Designing an antibody against a Ruminococcus thioesterase-like protein

The surface covered by this antibody Fv lay on a fluoroacetyl-CoA-specific thioesterase-like domain-containing protein from Ruminococcus. It comprised a lysine-rich helix near the end of the sequence, neighbouring strands bearing aromatic side chains, an acidic loop and a separate loop carrying an arginine.

Target sequence: MKDITIGLTGTSELTVSENELAKNVGSGSLEVFATPVMIMLMEKAACSCITEYLEGDETTVGTEMNVKHTSATPKNMKVCAEAELLEVNGRELIFSVKAYDEAGDIGSGIHKRFLVYGDKFIQKTYSKI

Starting antibody: VH: QVQLVQSGAEVKKPGASVKVSCKASGYTFTSNYINWVRQAPRQGLEWMGMINPYKGTKRYAQKFKDRVTMTRDTSTSTVYMELSSLRSEDTAVYYCAREGLSPDGEINMYWGQGTLVTVSS VL: DIVMTQTPLSLSVTPGQPASISCRSSESLYYGFNPTDLYWYLHKPGQPPQLLIYLLKKRASGVPDRFSGSGSGTDFTLKISRVEAEDVGVYYCMQDEDYPVTFGGGTKVEIK

Predicted structure:
């Protein structure tokens, strides 16, 4: 990994379509923005903080997502997630994450990722079979 | 079945270079990393680096970074390790080794027979 | 770099008796989400190294069940429940969790 500094930021956004509703994702029964999709968007924002610093077969995997989803978002509204790199502890990366829609904040928390070497990680994962 | 065959022993003078070959057979050459490990007389095993034969990407141990070059030739299923600016301390047996899952899902490590490189004036 | 420290440096064992080799890493190899990338090798003179144990405690194909690996965090152990003449050689632990890959200094096992 290239030299990395705390305070790096990243963003990700989408407009809520049928594919992002809890009813259609299968995580809930209502036609509102699904919590797992907010989490995915936050994870994408965290990954974007550090993409330019990864070398060779380096990547990160998520190890913890500790967030609250505090407001519902209707279909057709835009959602944005933002992440900030707070700590680097060897290969562990700790991010603040937050999300908001066009009306205000909808979620926030802490996300942890770990630097891994992609080919070796996949090989080890498939050794369970 | 899986076989790694290395080039023969070499004698070099200080300051020269050596290029050791490792020919793979019995598996899909591009499916697994090839590592290089050496052992100097009366010393332990030392990892030098590795190459991804599919992408050609390399990772070198910091100790060797400025003197080692690893390459591959997919048409001959062969990897090469070249060590330059040789010193007497580089006298060692050099091994190539393949790490990977067997078809049964077990992790195996297959080693070449070793190549003795002697550096003497 | 992760330093791997083996003890003892050498071990003289009566045939049929147990042997135990310790390996300690300079930083934890436990992350909670993945098997530990700790390996044990036996190196006999004139042969390439032979893999005994991978992923902390899994025996490689063809390795007798008298060999077992254990440990966690920074402390790891290879046990041979009953040492036989064919077990003579130098044993190395190796970590492949982070780069560079590093080996322990070796433990020479001999028969009394």

Antibody residues carry the prefix H: for the heavy chain or L: for the light chain, and target residues carry none. Numbering is sequential along each chain. All structures and binding effects were model predictions, so experiments might show something different. Each mutant was made from the best design so far, called the working design, and compared with it.

The first mutant was H:L101I/L:Y99K. H:L101 in CDR-H3 had grazed Q123 on the target helix, and L:Y99 in CDR-L3 had rested against Y117. Predicted affinity was about the same, and the starting antibody remained the working design. The isoleucine packed against Q123 and S127, while the lysine still lay on Y117, suggesting that its long chain could stand in for the ring. Elsewhere, L:D37 gained a salt bridge to K120 and L:P35 lost its packing with K124.

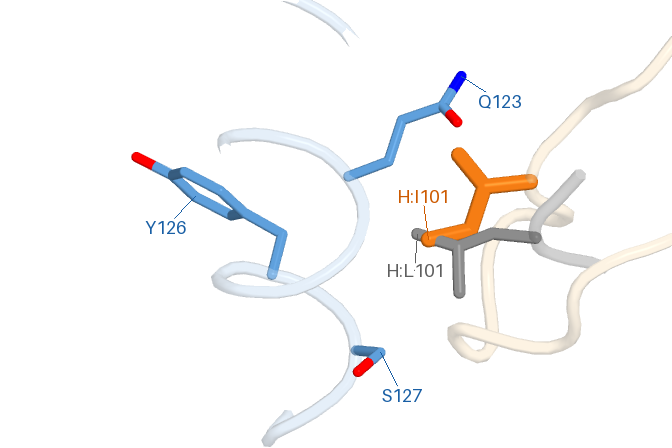
H:L101I near Q123, Y126 and S127, with the old side chain gray, the new one orange and target residues blue. Throughout, dashed lines are the polar contacts of just the one model drawn; a bond that most other predictions lack is treated as absent in the text.

H:I107V/L:K58G shortened residues in CDR-H3 and CDR-L2 that had each brushed S127. The model found little difference in binding, and neither mutation was kept. Both positions lost steady contact with the target, and the links from H:R59 to E58 and from L:P35 to K124 also disappeared. These contacts apparently contributed little at this stage.

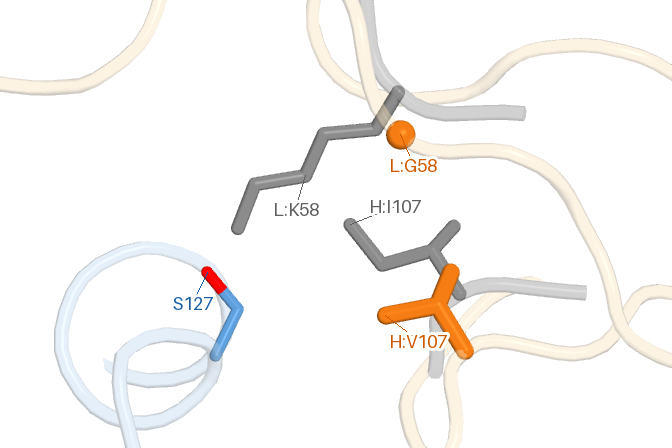
H:I107V and L:K58G beside target S127.

L:Y31M/L:Y99W replaced two tyrosines, one in CDR-L1 lying against F114 and the other against Y117. Predicted affinity decreased, and the pair was dropped. The model could not place this mutant reliably, leaving no new contacts to inspect. Methionine may have fitted F114 less well than a flat ring, or tryptophan may have been too bulky.

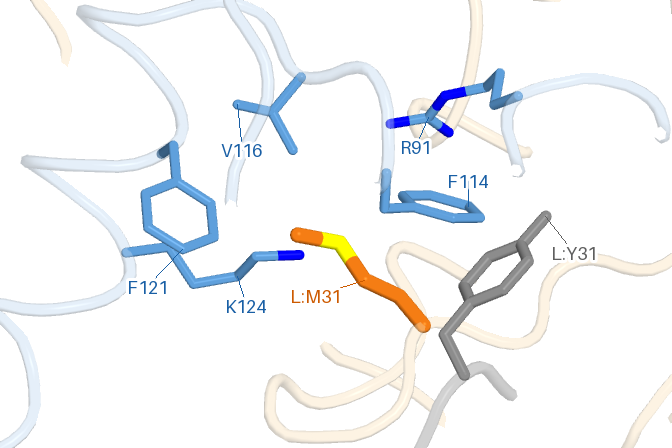
L:Y31M among target R91, F114, V116, F121 and K124.

In H:L101M/L:E97R, the leucine near Q123 changed along with a CDR-L3 glutamate that had formed salt bridges with R91 and K124 and a backbone hydrogen bond to R91. By the model, this mutant was less likely to bind, and it was set aside. No dependable structure emerged. An arginine between two positive target residues could have been repelled, although the methionine's share was unknown.

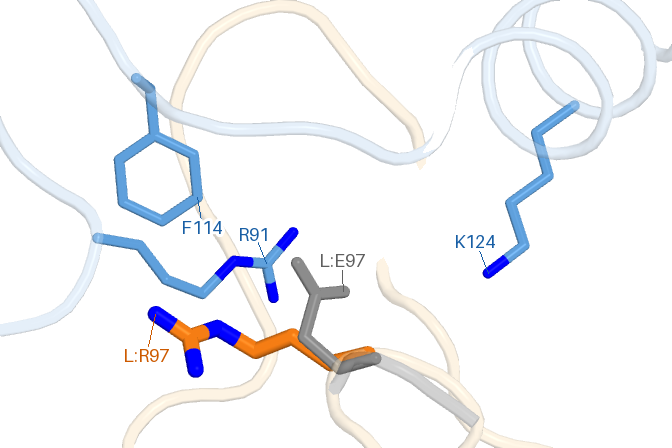
L:E97R with target R91, F114 and K124.

H:G100R/L:Y99M altered a CDR-H3 glycine that had lightly touched Q123, together with the tyrosine on Y117. The pair was predicted to destabilize the complex and was discarded. Its binding geometry was uncertain. Arginine might have crowded the helix or disturbed a loop shape that needed glycine, and methionine might have covered Y117 poorly.

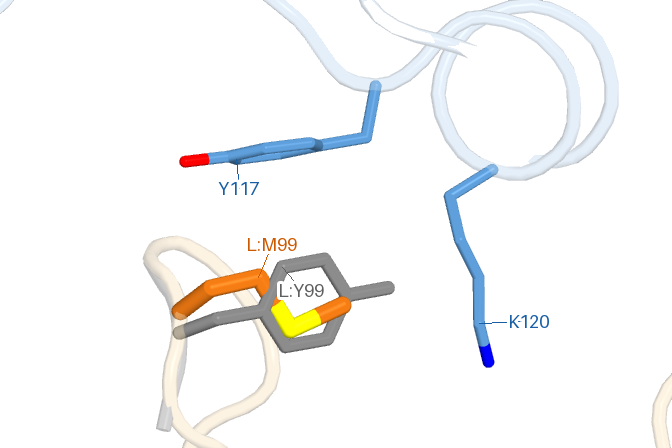
L:Y99M beside target Y117 and K120.

H:Y33D/H:T57Y lay opposite the acidic loop. H:Y33 in CDR-H1 had hydrogen-bonded to target D57 and packed against D119, whereas H:T57 in CDR-H2 had made no lasting contact. Predicted affinity increased, and this became the working design. The new tyrosine lay across G56 and D57 and hydrogen-bonded to D57, while L:E97 gained packing with R91. The new aspartate sat near the like charges of D57 and D119, so the tyrosine plausibly outweighed some repulsion, though neither mutation was tested alone.

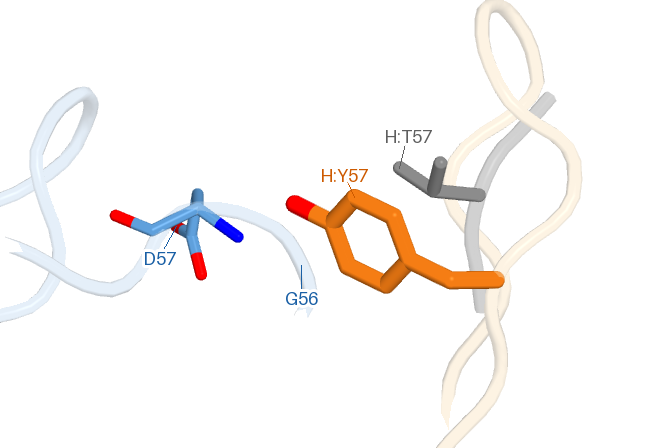
H:T57Y next to target G56 and D57.

L:F33N/L:E97W removed a CDR-L1 phenylalanine nestled against T63, F114 and F121, as well as the glutamate paired with R91 and K124. Predicted affinity hardly moved, so the working design stood. The asparagine only skimmed K128, but the tryptophan kept the backbone bond to R91 and covered R91 and F114, and L:Y31 reached T63. New packing may have offset the lost ring and salt bridges.

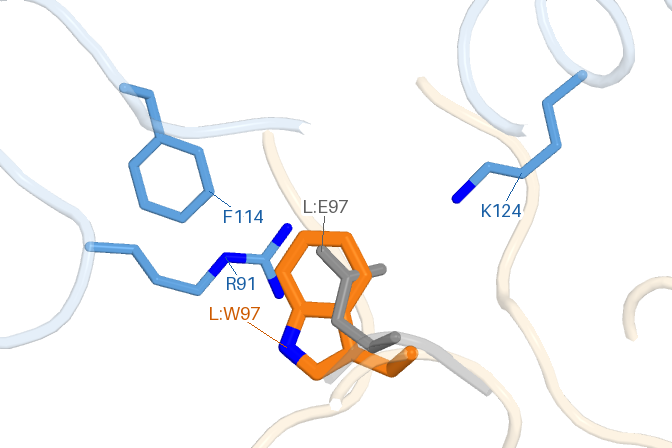
L:E97W with target R91, F114 and K124.

H:R59F/L:Y99E changed two residues that had packed against Y117. H:R59 in CDR-H2 had also formed a salt bridge with E58, and L:Y99 by now had a hydrogen bond to K120. Predicted affinity was far lower, and the mutant was rejected. The model settled on no clear arrangement. Removing a positive charge and adding a negative one near the acidic loop probably hurt, as might disturbing both partners of Y117.

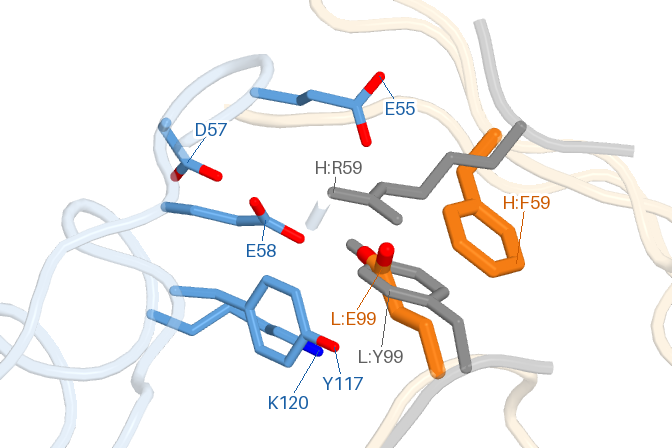
H:R59F and L:Y99E among target E55, D57, E58, Y117 and K120.

H:Y57T/L:L55S reverted the tyrosine on G56 and D57 and shrank a CDR-L2 leucine that had leaned on K124. This mutant was less likely to bind, by the model, so both old residues stayed. Without a trustworthy structure, lost packing at either site was only a plausible cause, though it agreed with the earlier gain when H:Y57 arrived.

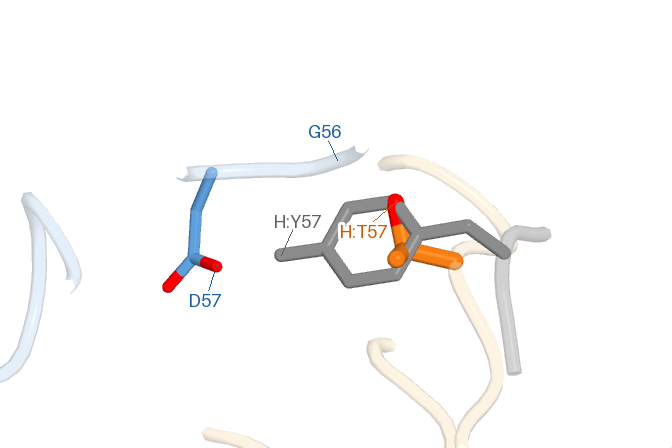
H:Y57T laid onto the working design's pose, near target G56 and D57.

Next came H:N52V/L:D98G. The CDR-H2 asparagine had only just reached D119, while the CDR-L3 aspartate had packed against R91 and hydrogen-bonded to Y117. Predicted affinity decreased sharply, and the pair was abandoned. The complex could not be modelled with confidence. L:D98G seemed the likelier cause, since glycine removed a well-connected side chain and could have loosened the loop.

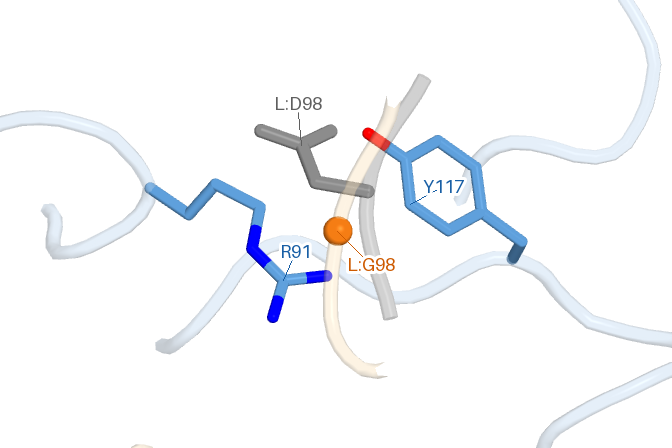
L:D98G beside target R91 and Y117.

L:D96K/L:Y99A changed two partners of K120. L:D96 in CDR-L3 had held it through packing, a salt bridge and a backbone hydrogen bond, and L:Y99 had touched both K120 and Y117. The mutations were predicted to destabilize the complex greatly and were not retained. No reliable contacts could be read, but a lysine facing K120 would presumably be repelled, and alanine offered little surface to Y117.

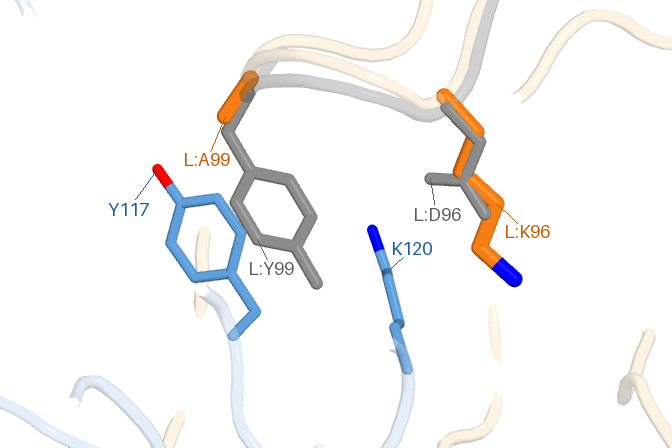
L:D96K and L:Y99A laid onto the working design's pose, near target Y117 and K120.

L:D37E/L:Y99E lengthened a CDR-L1 aspartate that had packed and formed a salt bridge with K124, and again replaced the tyrosine at Y117 and K120. By the model, binding was far less likely, and the working design was unchanged. The mutant's placement was unresolved. Both mutants containing L:Y99E had now fared very poorly, suggesting that glutamate did not suit this position despite nearby K120, although each carried another mutation.

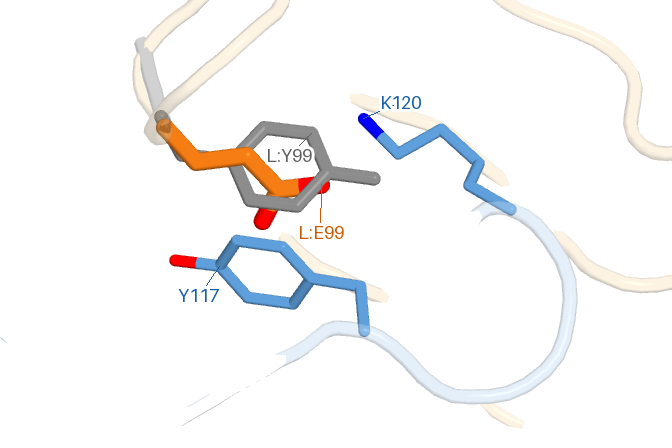
L:Y99E beside target Y117 and K120.

H:G105N/L:F33L changed a CDR-H3 glycine at the edge of S127 and the phenylalanine on T63, F114 and F121. Predicted affinity was higher, and both mutations entered the working design. Leucine kept those partners and added V61, while L:N34 gained a hydrogen bond to T125. H:N105 made only glancing contact with Y126, S127 and I129. The branched leucine may have fitted the largely nonpolar patch better than the ring, though its effect was not isolated.

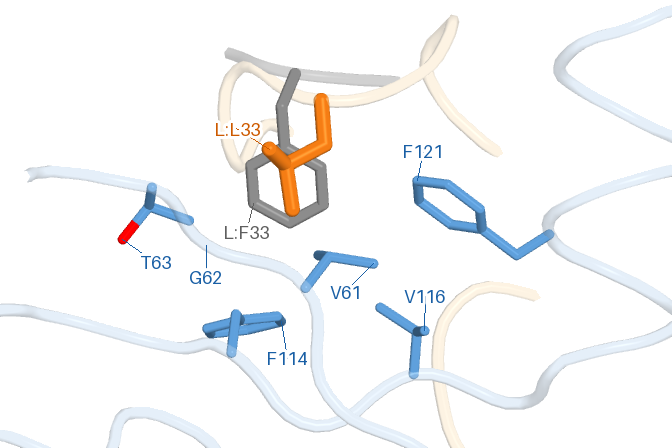
L:F33L among target V61, T63, F114, V116 and F121.

H:M109V/L:N34Q involved a CDR-H3 methionine with no regular target contact and a CDR-L1 asparagine touching F121, K124 and T125. The predicted stability of the complex was essentially unchanged, and the pair was left behind. Glutamine preserved those contacts and added a hydrogen bond to the backbone of F121, while H:E99 gained one to Q123. Such bonds replace bonds to water, which may explain the lack of net benefit.

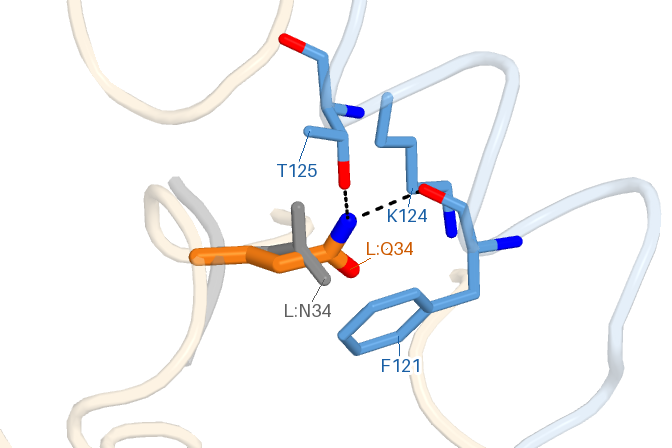
L:N34Q with target F121, K124 and T125.

L:G32P/L:D37S fell within CDR-L1, where the glycine had lacked a steady partner and the aspartate had paired with K124. The mutations were predicted to stabilize the complex and were carried forward. Proline packed against T63 and F114, and serine hydrogen-bonded to K124. Salt bridges also formed from H:E99 to K120 and from L:E97 to K124. Proline may have stiffened the loop while adding nonpolar contact, with other acidic residues making up for the lost charge.

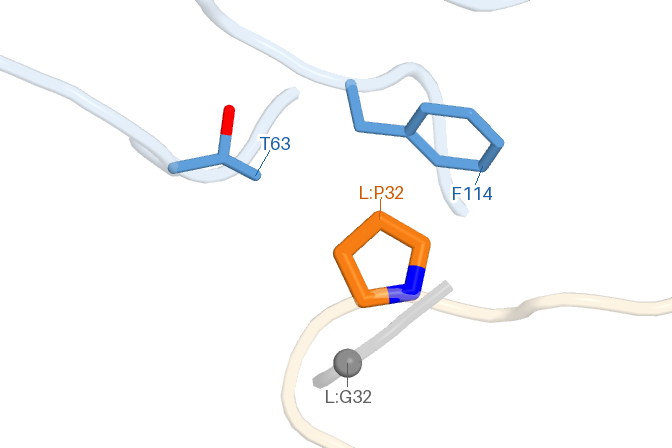
L:G32P next to target T63 and F114.

L:P35I/L:V101I replaced a CDR-L1 proline that by then only grazed K124 and a CDR-L3 valine without consistent target contact. Predicted affinity increased, and the working design took both. L:I35 lay along K124 and K128, probably using the hydrocarbon stems of those lysines, whereas any effect of L:I101 appeared indirect. L:D96 gained a salt bridge and a backbone hydrogen bond with K124, although L:L33 lost V61 and L:N34 lost F121.

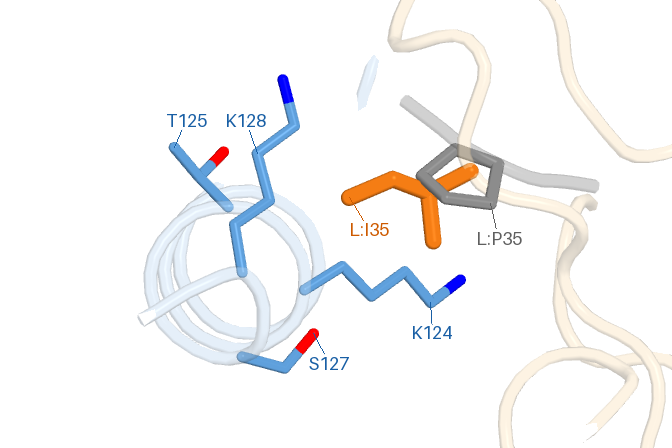
L:P35I near target K124, T125, S127 and K128.

H:N108V/L:K57N changed residues in CDR-H3 and CDR-L2, neither of which had steadily touched the target. Predicted affinity stayed about level, and the pair was not adopted. The replacements made no lasting contact either, which probably explained the result.

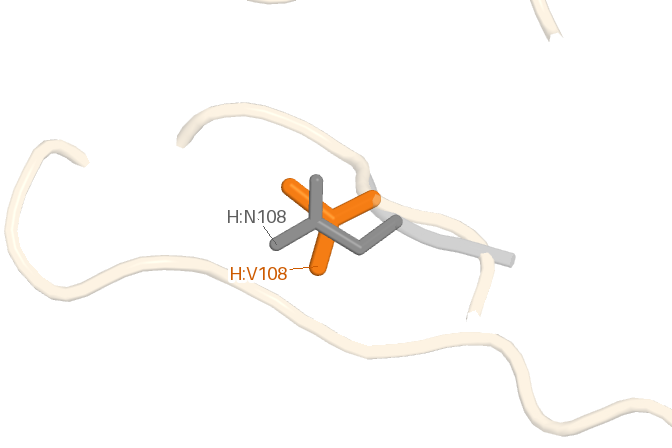
H:N108V, with no target residue close enough to be drawn.

The best design overall therefore carried H:Y33D/H:T57Y/H:G105N and L:G32P/L:F33L/L:P35I/L:D37S/L:V101I. Its predicted affinity was far higher than that of the starting antibody, and its interface was modelled with moderate confidence.

Final antibody: VH: QVQLVQSGAEVKKPGASVKVSCKASGYTFTSNDINWVRQAPRQGLEWMGMINPYKGYKRYAQKFKDRVTMTRDTSTSTVYMELSSLRSEDTAVYYCAREGLSPDNEINMYWGQGTLVTVSS VL: DIVMTQTPLSLSVTPGQPASISCRSSESLYYPLNITSLYWYLHKPGQPPQLLIYLLKKRASGVPDRFSGSGSGTDFTLKISRVEAEDVGVYYCMQDEDYPITFGGGTKVEIK

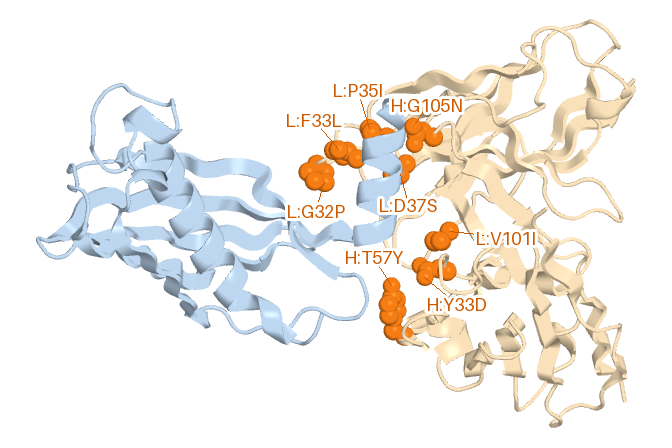
The whole final complex, with the target pale blue, the antibody pale orange and side chains that differ from the start as orange spheres.

Because mutations came in pairs, the preferences of single positions remained inferences. On the patch formed by T63, F114, V116 and F121 and along the adjoining helix, the predictions favored a largely nonpolar CDR-L1: tyrosine at L:31, proline at L:32 and branched side chains at L:33 and L:35. Against R91, K120 and K124 they favored acidic residues, especially L:D96 and L:D98, supported by L:E97 and H:E99. At the acidic loop and Y117, they favored tyrosine at H:57, arginine at H:59 and tyrosine at L:99, where lysine was also tolerated.

Some salt bridges were replaceable, as serine at L:37 and tryptophan at L:97 showed in mutants that gained packing. The changes to avoid, by the model, were positive charges at L:96 or L:97, glutamate at L:99, and stripping away side chains that met Y117. Changes at the rim or extra hydrogen bonds alone did little, and the predictions most consistently favored added packing that preserved the overall match of charges.